# Mutating an antibody Fv against a putative glycosyl transferase

The target is a putative glycosyl transferase from Gammaproteobacteria.

Target sequence: MSALLQRQKRAQALPTPFVSVVCPTYNRREFLPYLLYIWQYQDYPADKRELIILDDSPASNADLIAMMSDPSQPNVRYIHSPERLVLGQKRNMLNELATGEYIICFDDDGLLRAE

Starting Fv, numbered sequentially along each chain: VH: QVQLVQSGAEVKKPGASVKVSCKASGYTFSSYDTSWVRQAPGQGLEWMGVIAGSGRTRYAQKLQGRVTMTTDTSTSTAYMELRSLRSDDTAVYYCARDIIVYFDVWGQGTTVTVSS VL: DIQMTQSPSSLSASVGDRVTITCRASEDIRLLVSWYQQKPGKAPKLLIYAARLLETGVPSRFSGSGSGTDFTLTISSLQPEDFATYYCQQAQRPYTFGQGTKLEIK

Structure prediction before any mutation:
């Protein structure tokens, strides 16, 4: 009884912090659906999270991101830089974009290695 | 070439409805969102809502209940219907291709005049 | 709603001048600002997105800066074709435009 009530209190009383997931990407159009699929099926309140994609590919992938996004749940941000950025610049810009109490970084290398 | 072409000007009486069309060409219409933005005479721009290629929508809170946005993917055309028109709905109505956080291509605008 | 306040409401300048237009958000909008140019009787045209990225085909005399709540559009050397009204737009939640800045060329 007491332990169950403490779990219920903890779950109800715990704040749901805002989380920013940031993803620098370059010429990885084929992996973006995988990222968006993982994002879509997160077990976290949609209004408490955001996905921020900074893409410095020569061509924009906005068509793919928009097609897979839901405007009624508009926490996906996509920014295309037509100029190539070094990874440090991409991380700095993504950190400037994130407002979350917690920031989670998904690198291209991490996604490829997980495969 | 990416292009949005809108239907012609309309004159309406208060209480009526208006439906504006926006035909897209030069891109895969169903892959992008379409936003609607209006501009009253001598005023700034006001976002009205967005419709995705999937048909999912989000409307500005001020217009919720009065606006309906639809698409016909077979004709690459977006529609915006505004009901229960008032004189302060007199404006130029624009459609724009919404690429998530900004609008890169705009239609030419449709003037809607609401007068008694 | 997030309010966007532009300054000045209007200004006059000469060809070759450096012009700055500012936009202030009522809350932190990070880099989620775009700038549009609208000429009389025409639809708006995108100039700048993500506060500082230049849209393809826009002359390099246009630049953007700022983050958080304060943003600036700069025209480094004003040309006669830059006569227009300029709008900022936030994309933090959903979209709000500034009231506009009318730029007149002498």
């Amino acid at each position: 009884m007491s332990a169950l009530l403490q779990r219920q209190k903890r779950a109800q009383a715990l704040p749901t912090p805002f989380v920013s997931v940031v993803c620098p990407t370059y010429n990885r159009r084929e992996f973006l659906p995988y990222l968006l699929y993982i994002w879509q099926y997160q077990d976290y309140p949609a209004d408490k999270r955001e996905l921020i994609i900074l893409d410095d590919s020569p061509a924009s992938n906005a068509d793919l991101i928009a097609m897979m996004s839901d405007p009624s749940q508009p926490n996906v941000r996509y920014i295309h830089s037509p100029e190539r950025l070094v990874l440090g610049q991409k991380r700095n810009m993504l950190n400037e974009l994130a407002t979350g109490e917690y920031i989670i970084c998904f690198d291209d290398d991490g996604l490829l290695r997980a495969e | 070439q990416v292009q949005l072409v809108q239907s012609g000007a309309e004159v309406k009486k208060p209480g009526a409805s208006v439906k504006v069309s926006c035909k897209a060409s030069g891109y895969t219409f169903s892959s992008y969102d379409t936003s609607w933005v209006r501009q009253a005479p001598g005023q700034g721009l006001e976002w009205m809502g967005v419709i995705a290629g999937s048909g999912r929508t989000r409307y500005a809170q001020k217009l919720q209940g009065r606006v309906t946005m639809t698409t016909d993917t077979s004709t690459s055309t977006a529609y915006m219907e505004l009901r229960s028109l008032r004189s302060d709905d007199t404006a130029v109505y624009y459609c724009a291709r919404d690429i998530i956080v900004y609008f890169d291509v705009w239609g030419q605008g449709t003037t809607v005049t609401v007068s008694s | 709603d997030i309010q966007m306040t532009q300054s000045p409401s209007s200004l006059s300048a000469s060809v070759g001048d450096r012009v700055t237009i500012t936009c202030r958000a009522s809350e932190d909008i990070r880099l989620l600002v775009s700038w549009y140019q609208q000429k009389p009787g025409k639809a708006p045209k995108l100039l700048i997105y993500a506060a500082r990225l230049l849209e393809t085909g826009v002359p390099s005399r246009f630049s953007g800066s700022g983050s958080g709540t304060d943003f600036t559009l700069t025209i480094s050397s004003l040309q006669p074709e830059d006569f227009a009204t300029y709008y900022c737009q936030q994309a933090q939640r959903p979209y709000t435009f500034g009231q506009g800045t009318k730029l007149e060329i002498k």

All structures, gains, losses and neutral effects described here are computed rather than measured.

## Light-chain Leu32 to Tyr

Due to light-chain Leu32 to Tyr, the predicted interaction is reinforced. The leucine, in CDR-L1, packs against target Arg77 and Leu97. Tyrosine keeps both contacts and adds a hydrogen bond to the Leu97 backbone, so a ring with a polar tip seems to suit this partly greasy, partly polar site. Heavy-chain Val50 also gains contact with target Pro71. This variant becomes the baseline.

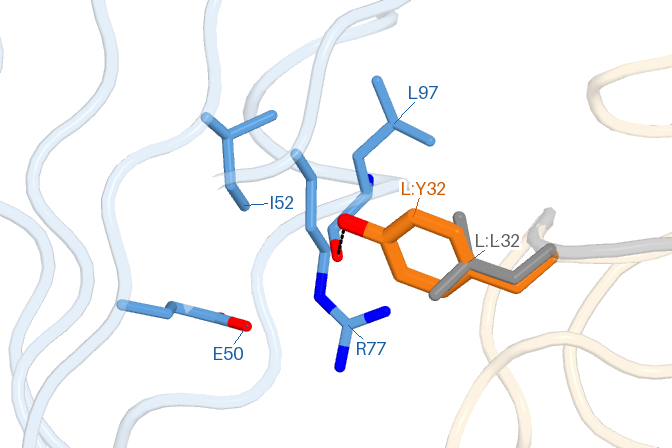
Light-chain Leu32 to Tyr, with the old side chain gray, the new one orange, and target Glu50, Ile52, Arg77 and Leu97 blue. Dashes in these pictures mark polar contacts in a single prediction; the text counts only contacts that most of the models share.

## Heavy-chain Arg58 to Gly

The heavy-chain Arg58 to Gly variant shows a loss in predicted affinity. Glycine cannot reproduce this CDR-H2 arginine's packing against target Pro71. Heavy-chain Val50 loses Pro71 too, and the backbones of light-chain Ala91 and Gln92 lose their hydrogen bonds to target Arg77, suggesting that the long side chain helps seat the whole Fv. Arg58 stays.

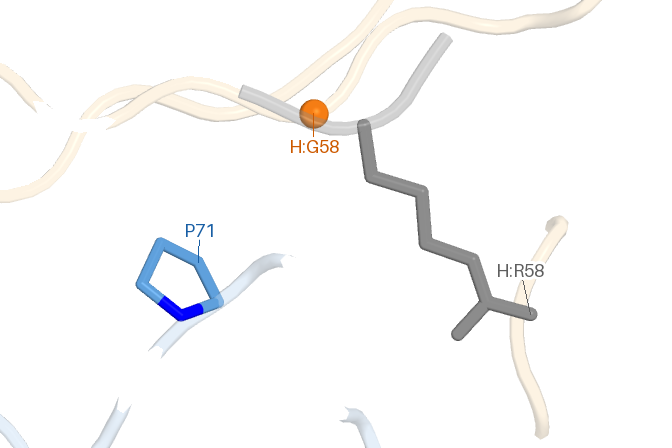
Heavy-chain Arg58 to Gly, beside target Pro71.

## Heavy-chain Asp33 to Trp and light-chain Ile29 to Val

Heavy-chain Asp33 to Trp with light-chain Ile29 to Val presumably makes the binder far superior to the baseline. The CDR-H1 aspartate only grazes target Ala66 and Pro71. Tryptophan lies across Ala66, Ser69, Asp70 and Pro71, where a helix gives way to a loop, and hydrogen-bonds to the Ala66 backbone. Heavy-chain Ile100 loses contact with target Tyr78.

Light-chain residue 29 makes no steady contact in either form, so the broad indole is the likelier cause, although it is not tested alone. Both mutations enter the baseline.

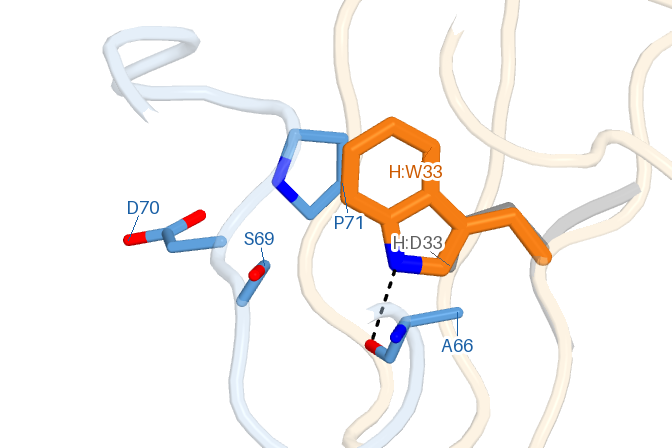
Heavy-chain Asp33 to Trp, with target Ala66, Ser69, Asp70 and Pro71.

## Heavy-chain Ile99 to Leu and light-chain Tyr32 to Arg

Under heavy-chain Ile99 to Leu and light-chain Tyr32 to Arg, computed affinity moves downward. In CDR-H3, packing against target Ala62 fades to glancing contact with Ala62 and Tyr78. The new arginine keeps the hydrogen bond to target Leu97 and forms a salt bridge with Glu50, but stops packing on Leu97 and brings positive charge close to Arg77. Looser packing and repulsion could both contribute. Neither mutation is kept.

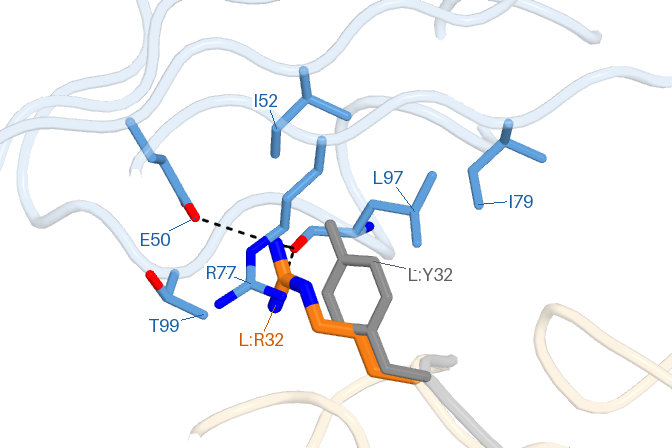
Light-chain Tyr32 to Arg, among target Glu50, Ile52, Arg77, Ile79, Leu97 and Thr99.

## Light-chain Tyr32 to Gly

In the presence of light-chain Tyr32 to Gly, modelled binding appears greatly diminished. The packing against target Arg77 and the hydrogen bond to Leu97 disappear, leaving only faint contact with Leu97. This single mutation marks the tyrosine side chain as a major contributor, and it stays.

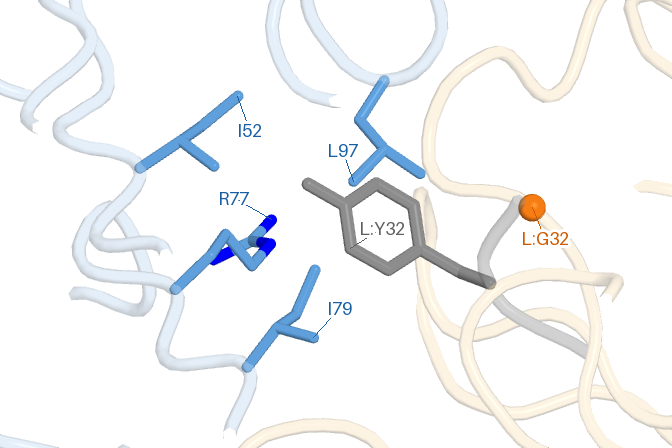
Light-chain Tyr32 to Gly, with target Ile52, Arg77, Ile79 and Leu97.

## Heavy-chain Ser31 to Gly and light-chain Leu31 to Ile

Once heavy-chain Ser31 to Gly and light-chain Leu31 to Ile are made, the predicted interaction is roughly preserved. Glycine gives up the serine's packing on target Asp63 and its backbone hydrogen bond with Met67, apparently at little cost. Isoleucine covers target Met93, Glu96 and Leu97 as leucine does, suggesting that either aliphatic shape fits this helix. The baseline is unchanged.

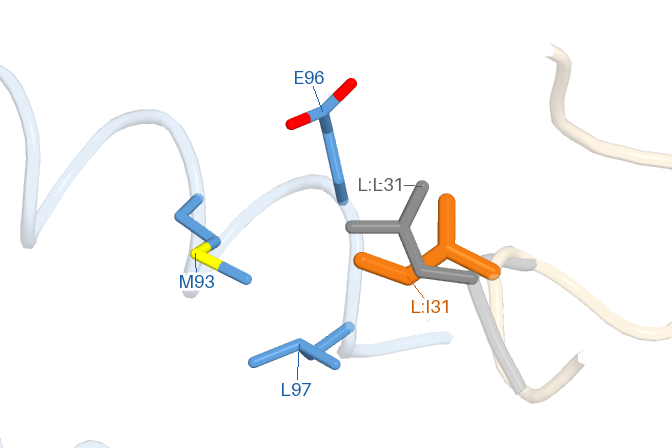
Light-chain Leu31 to Ile, against target Met93, Glu96 and Leu97.

## Heavy-chain Trp33 to Val and light-chain Tyr32 to Trp

Due to heavy-chain Trp33 to Val and light-chain Tyr32 to Trp, the modelled interaction is severely undermined. Valine only brushes target Ala66, abandoning the hydrogen bond and the loop. The light-chain tryptophan trades target Leu97 for Ile52 and a hydrogen bond to Glu50, while still touching Arg77.

The Fv shifts, gaining some contacts while heavy-chain Arg56 and Arg58 lose packing on target Asp70 and Pro74, respectively. Too little bulk at one site and too much at the other could explain this. Both mutations are dropped.

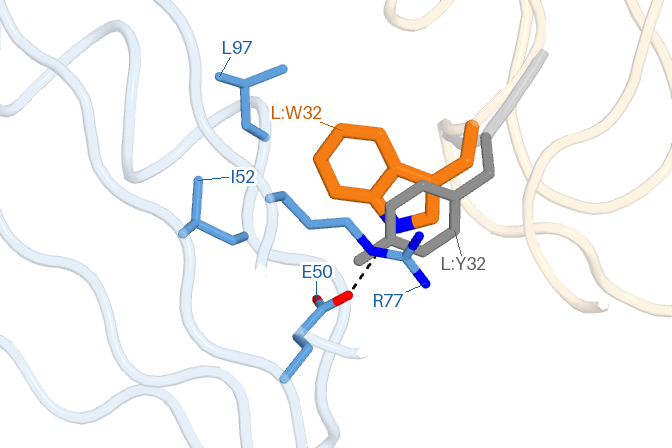
Light-chain Tyr32 to Trp, with the old binder laid onto the new pose, beside target Glu50, Ile52, Arg77 and Leu97.

## Heavy-chain Ile100 to Met and light-chain Arg52 to Lys

The variant with heavy-chain Ile100 to Met and light-chain Arg52 to Lys shows essentially no change in predicted affinity. Methionine retains the CDR-H3 packing on target Ile65 and Ala66 and also reaches Tyr78. In CDR-L2, lysine maintains the salt bridge to target Glu96. Each replacement preserves the chemistry its site seems to need, and the baseline stands.

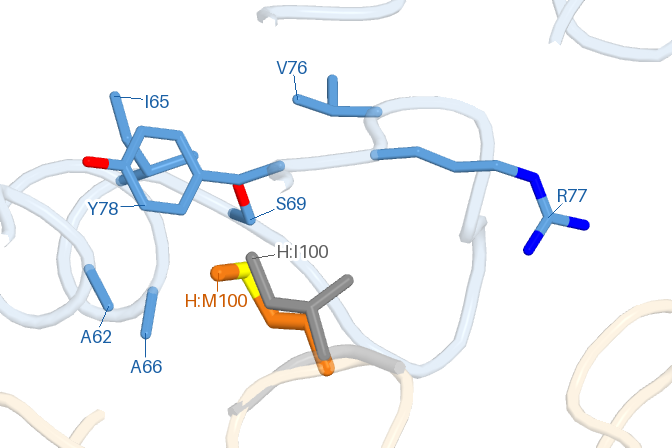
Heavy-chain Ile100 to Met, with target Ala62, Ile65, Ala66, Ser69, Val76, Arg77 and Tyr78.

## Heavy-chain Ser31 to Ile and light-chain Ala50 to Ile

Heavy-chain Ser31 to Ile with light-chain Ala50 to Ile presumably makes the binder inferior to the baseline. The heavy-chain isoleucine adds packing on target Met67, and the CDR-L2 isoleucine extends from target Ile79 to Met93. Light-chain Arg30 and Gln92 also gain hydrogen bonds. These contacts do not explain the decline, and neither mutation is retained.

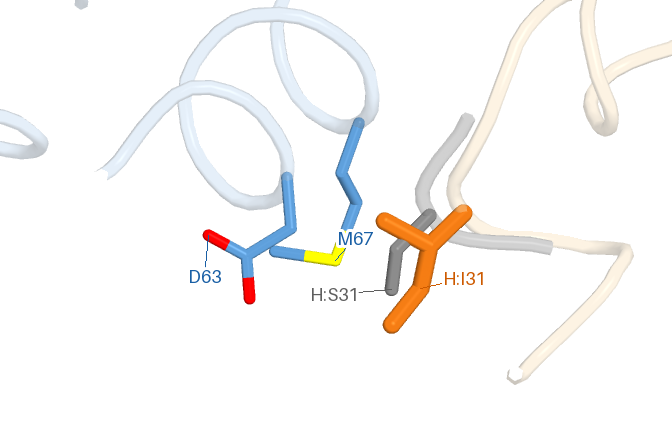
Heavy-chain Ser31 to Ile, beside target Asp63 and Met67.

## Light-chain Arg30 to His and Tyr32 to Val

Under light-chain Arg30 to His and Tyr32 to Val, expected affinity falls. Histidine still packs on target Leu97 and Thr99 and finds backbone partners in Glu96 and Ala98. It escapes the arginine's like-charge approach to target Arg77 but forfeits the Glu50 salt bridge. Valine scarcely reaches Arg77 or Leu97, and light-chain Ala91 loses its bond to Arg77. The missing tyrosine could account for the loss, leaving histidine's effect uncertain. Both are discarded.

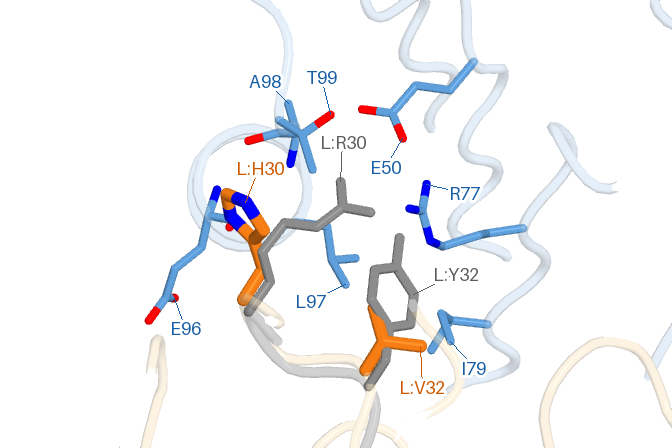
Light-chain Arg30 to His and Tyr32 to Val, with target Glu50, Arg77, Ile79, Glu96, Leu97, Ala98 and Thr99.

## Heavy-chain Trp33 to Asn and light-chain Arg30 to Met

In the presence of heavy-chain Trp33 to Asn and light-chain Arg30 to Met, predicted binding appears diminished. Asparagine, like the original aspartate, only skims target Ala66 and Pro71. Methionine keeps packing on target Leu97 and Thr99 but cannot supply arginine's salt bridge or hydrogen bonds. Either loss may outweigh the few contacts gained elsewhere, and the baseline holds.

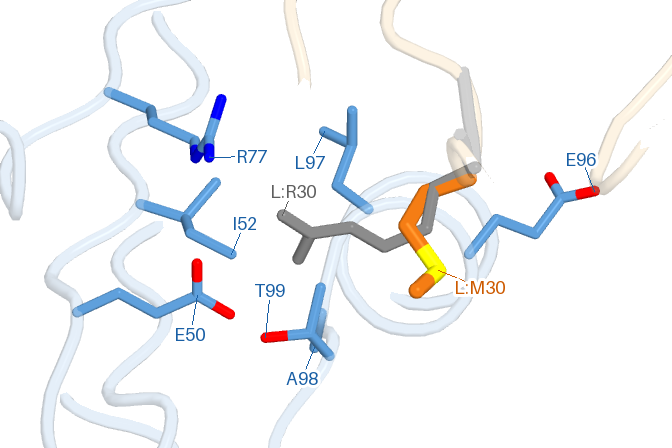
Light-chain Arg30 to Met, with target Glu50, Ile52, Arg77, Glu96, Leu97, Ala98 and Thr99.

## Heavy-chain Ile99 to Val

Once heavy-chain Ile99 to Val is made, the computed interaction remains about as in the baseline. Both beta-branched residues pack on target Ala62, so isoleucine's extra carbon seems dispensable. Valine is not carried forward.

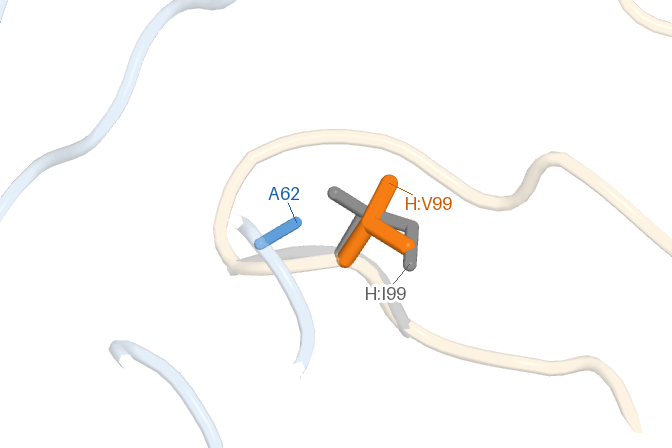
Heavy-chain Ile99 to Val, beside target Ala62.

## Heavy-chain Ile100 to Val and light-chain Tyr32 to Ile

Due to heavy-chain Ile100 to Val and light-chain Tyr32 to Ile, the predicted interaction is sharply weakened. Valine still packs on target Ile65 and Ala66. Isoleucine touches target Arg77 and Leu97 but, like the starting leucine, offers no ring or hydrogen bond. That is the more visible loss, though the shorter valine may contribute. Neither is adopted.

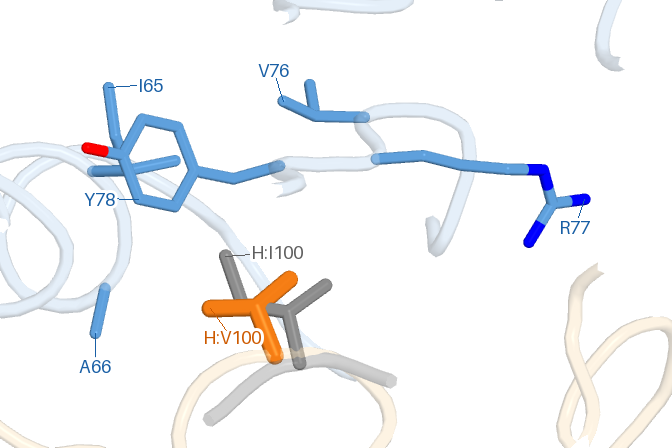
Heavy-chain Ile100 to Val, with target Ile65, Ala66, Val76, Arg77 and Tyr78.

## Heavy-chain Ser31 to Tyr and light-chain Tyr32 to Arg

The variant with heavy-chain Ser31 to Tyr and light-chain Tyr32 to Arg shows a large loss in predicted affinity. The heavy-chain tyrosine keeps the serine's contacts and adds packing on target Met67. Arginine again pairs with target Glu50 and hydrogen-bonds to Leu97, this time packing on Leu97 too. Its charge still sits near target Arg77, a plausible liability in both arginine variants, though never isolated. The baseline stays.

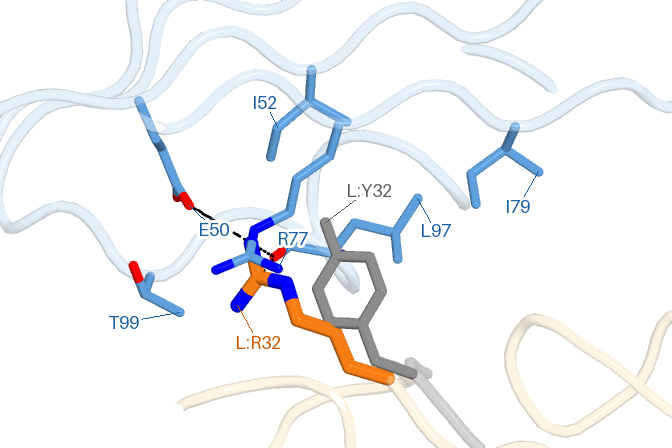
Light-chain Tyr32 to Arg, with target Glu50, Ile52, Arg77, Ile79, Leu97 and Thr99.

## Heavy-chain Ser54 to Asp and Tyr102 to Asn

Heavy-chain Ser54 to Asp with Tyr102 to Asn presumably makes the binder superior to the baseline. Neither position, in CDR-H2 and CDR-H3 respectively, steadily touches the target before or after. Elsewhere, heavy-chain Ser31 gains packing on target Met67, while light-chain Arg30 gains hydrogen bonds to the target's Asn95 and Glu96 backbones and loses packing on Ala98. Similar gains accompany the Ser31 and Ala50 variant that declines, so the contacts leave this improvement unexplained. Both mutations are kept.

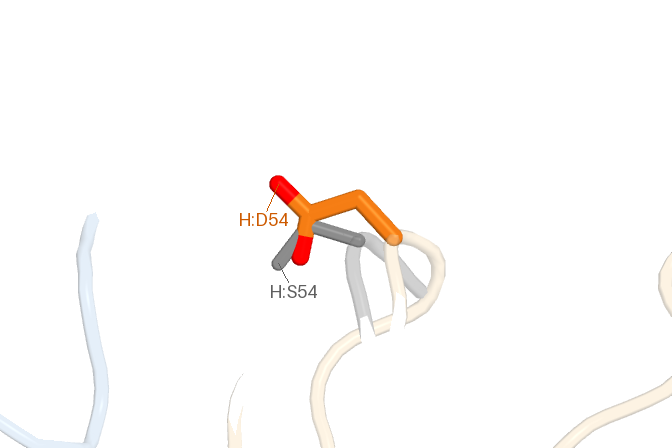
Heavy-chain Ser54 to Asp, with no target residue close enough to draw.

## The resulting design and the target's preferences

The best design combines light-chain Ile29 to Val and Leu32 to Tyr with heavy-chain Asp33 to Trp, Ser54 to Asp and Tyr102 to Asn. Its interface is confidently modelled, and its predicted binding far exceeds that of the starting Fv.

Final sequence: VH: QVQLVQSGAEVKKPGASVKVSCKASGYTFSSYWTSWVRQAPGQGLEWMGVIAGDGRTRYAQKLQGRVTMTTDTSTSTAYMELRSLRSDDTAVYYCARDIIVNFDVWGQGTTVTVSS VL: DIQMTQSPSSLSASVGDRVTITCRASEDVRLYVSWYQQKPGKAPKLLIYAARLLETGVPSRFSGSGSGTDFTLTISSLQPEDFATYYCQQAQRPYTFGQGTKLEIK

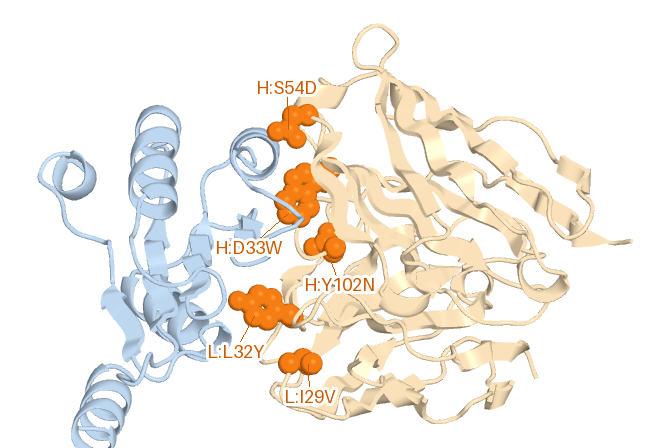
The final complex, with the target pale blue, the binder pale orange and side chains that differ from the start as orange spheres.

The predictions favor two aromatic anchors that combine packing with a hydrogen bond to the target's backbone. Light-chain Tyr32, against target Arg77 and Leu97, has the most direct support. Heavy-chain Trp33, spanning target Ala66 and Ser69 to Pro71, is supported only by paired mutations. Heavy-chain Arg58 is worth keeping beside target Pro71, and light-chain Arg30 may help by donating hydrogen bonds around the end of the Leu97 helix.

The surrounding positions appear to accept conservative changes: Ile or Val at heavy-chain 99, Ile or Met at heavy-chain 100, Leu or Ile at light-chain 31, and Arg or Lys at light-chain 52, facing target Glu96.

The predictions disfavor variants that shrink either anchor, strip heavy-chain Arg58 of its side chain, or put tryptophan or arginine at light-chain 32. Extra bulk at heavy-chain 31 and light-chain 50 occurs only in variants predicted to bind less well, so added contact alone is a poor reason to keep a mutation.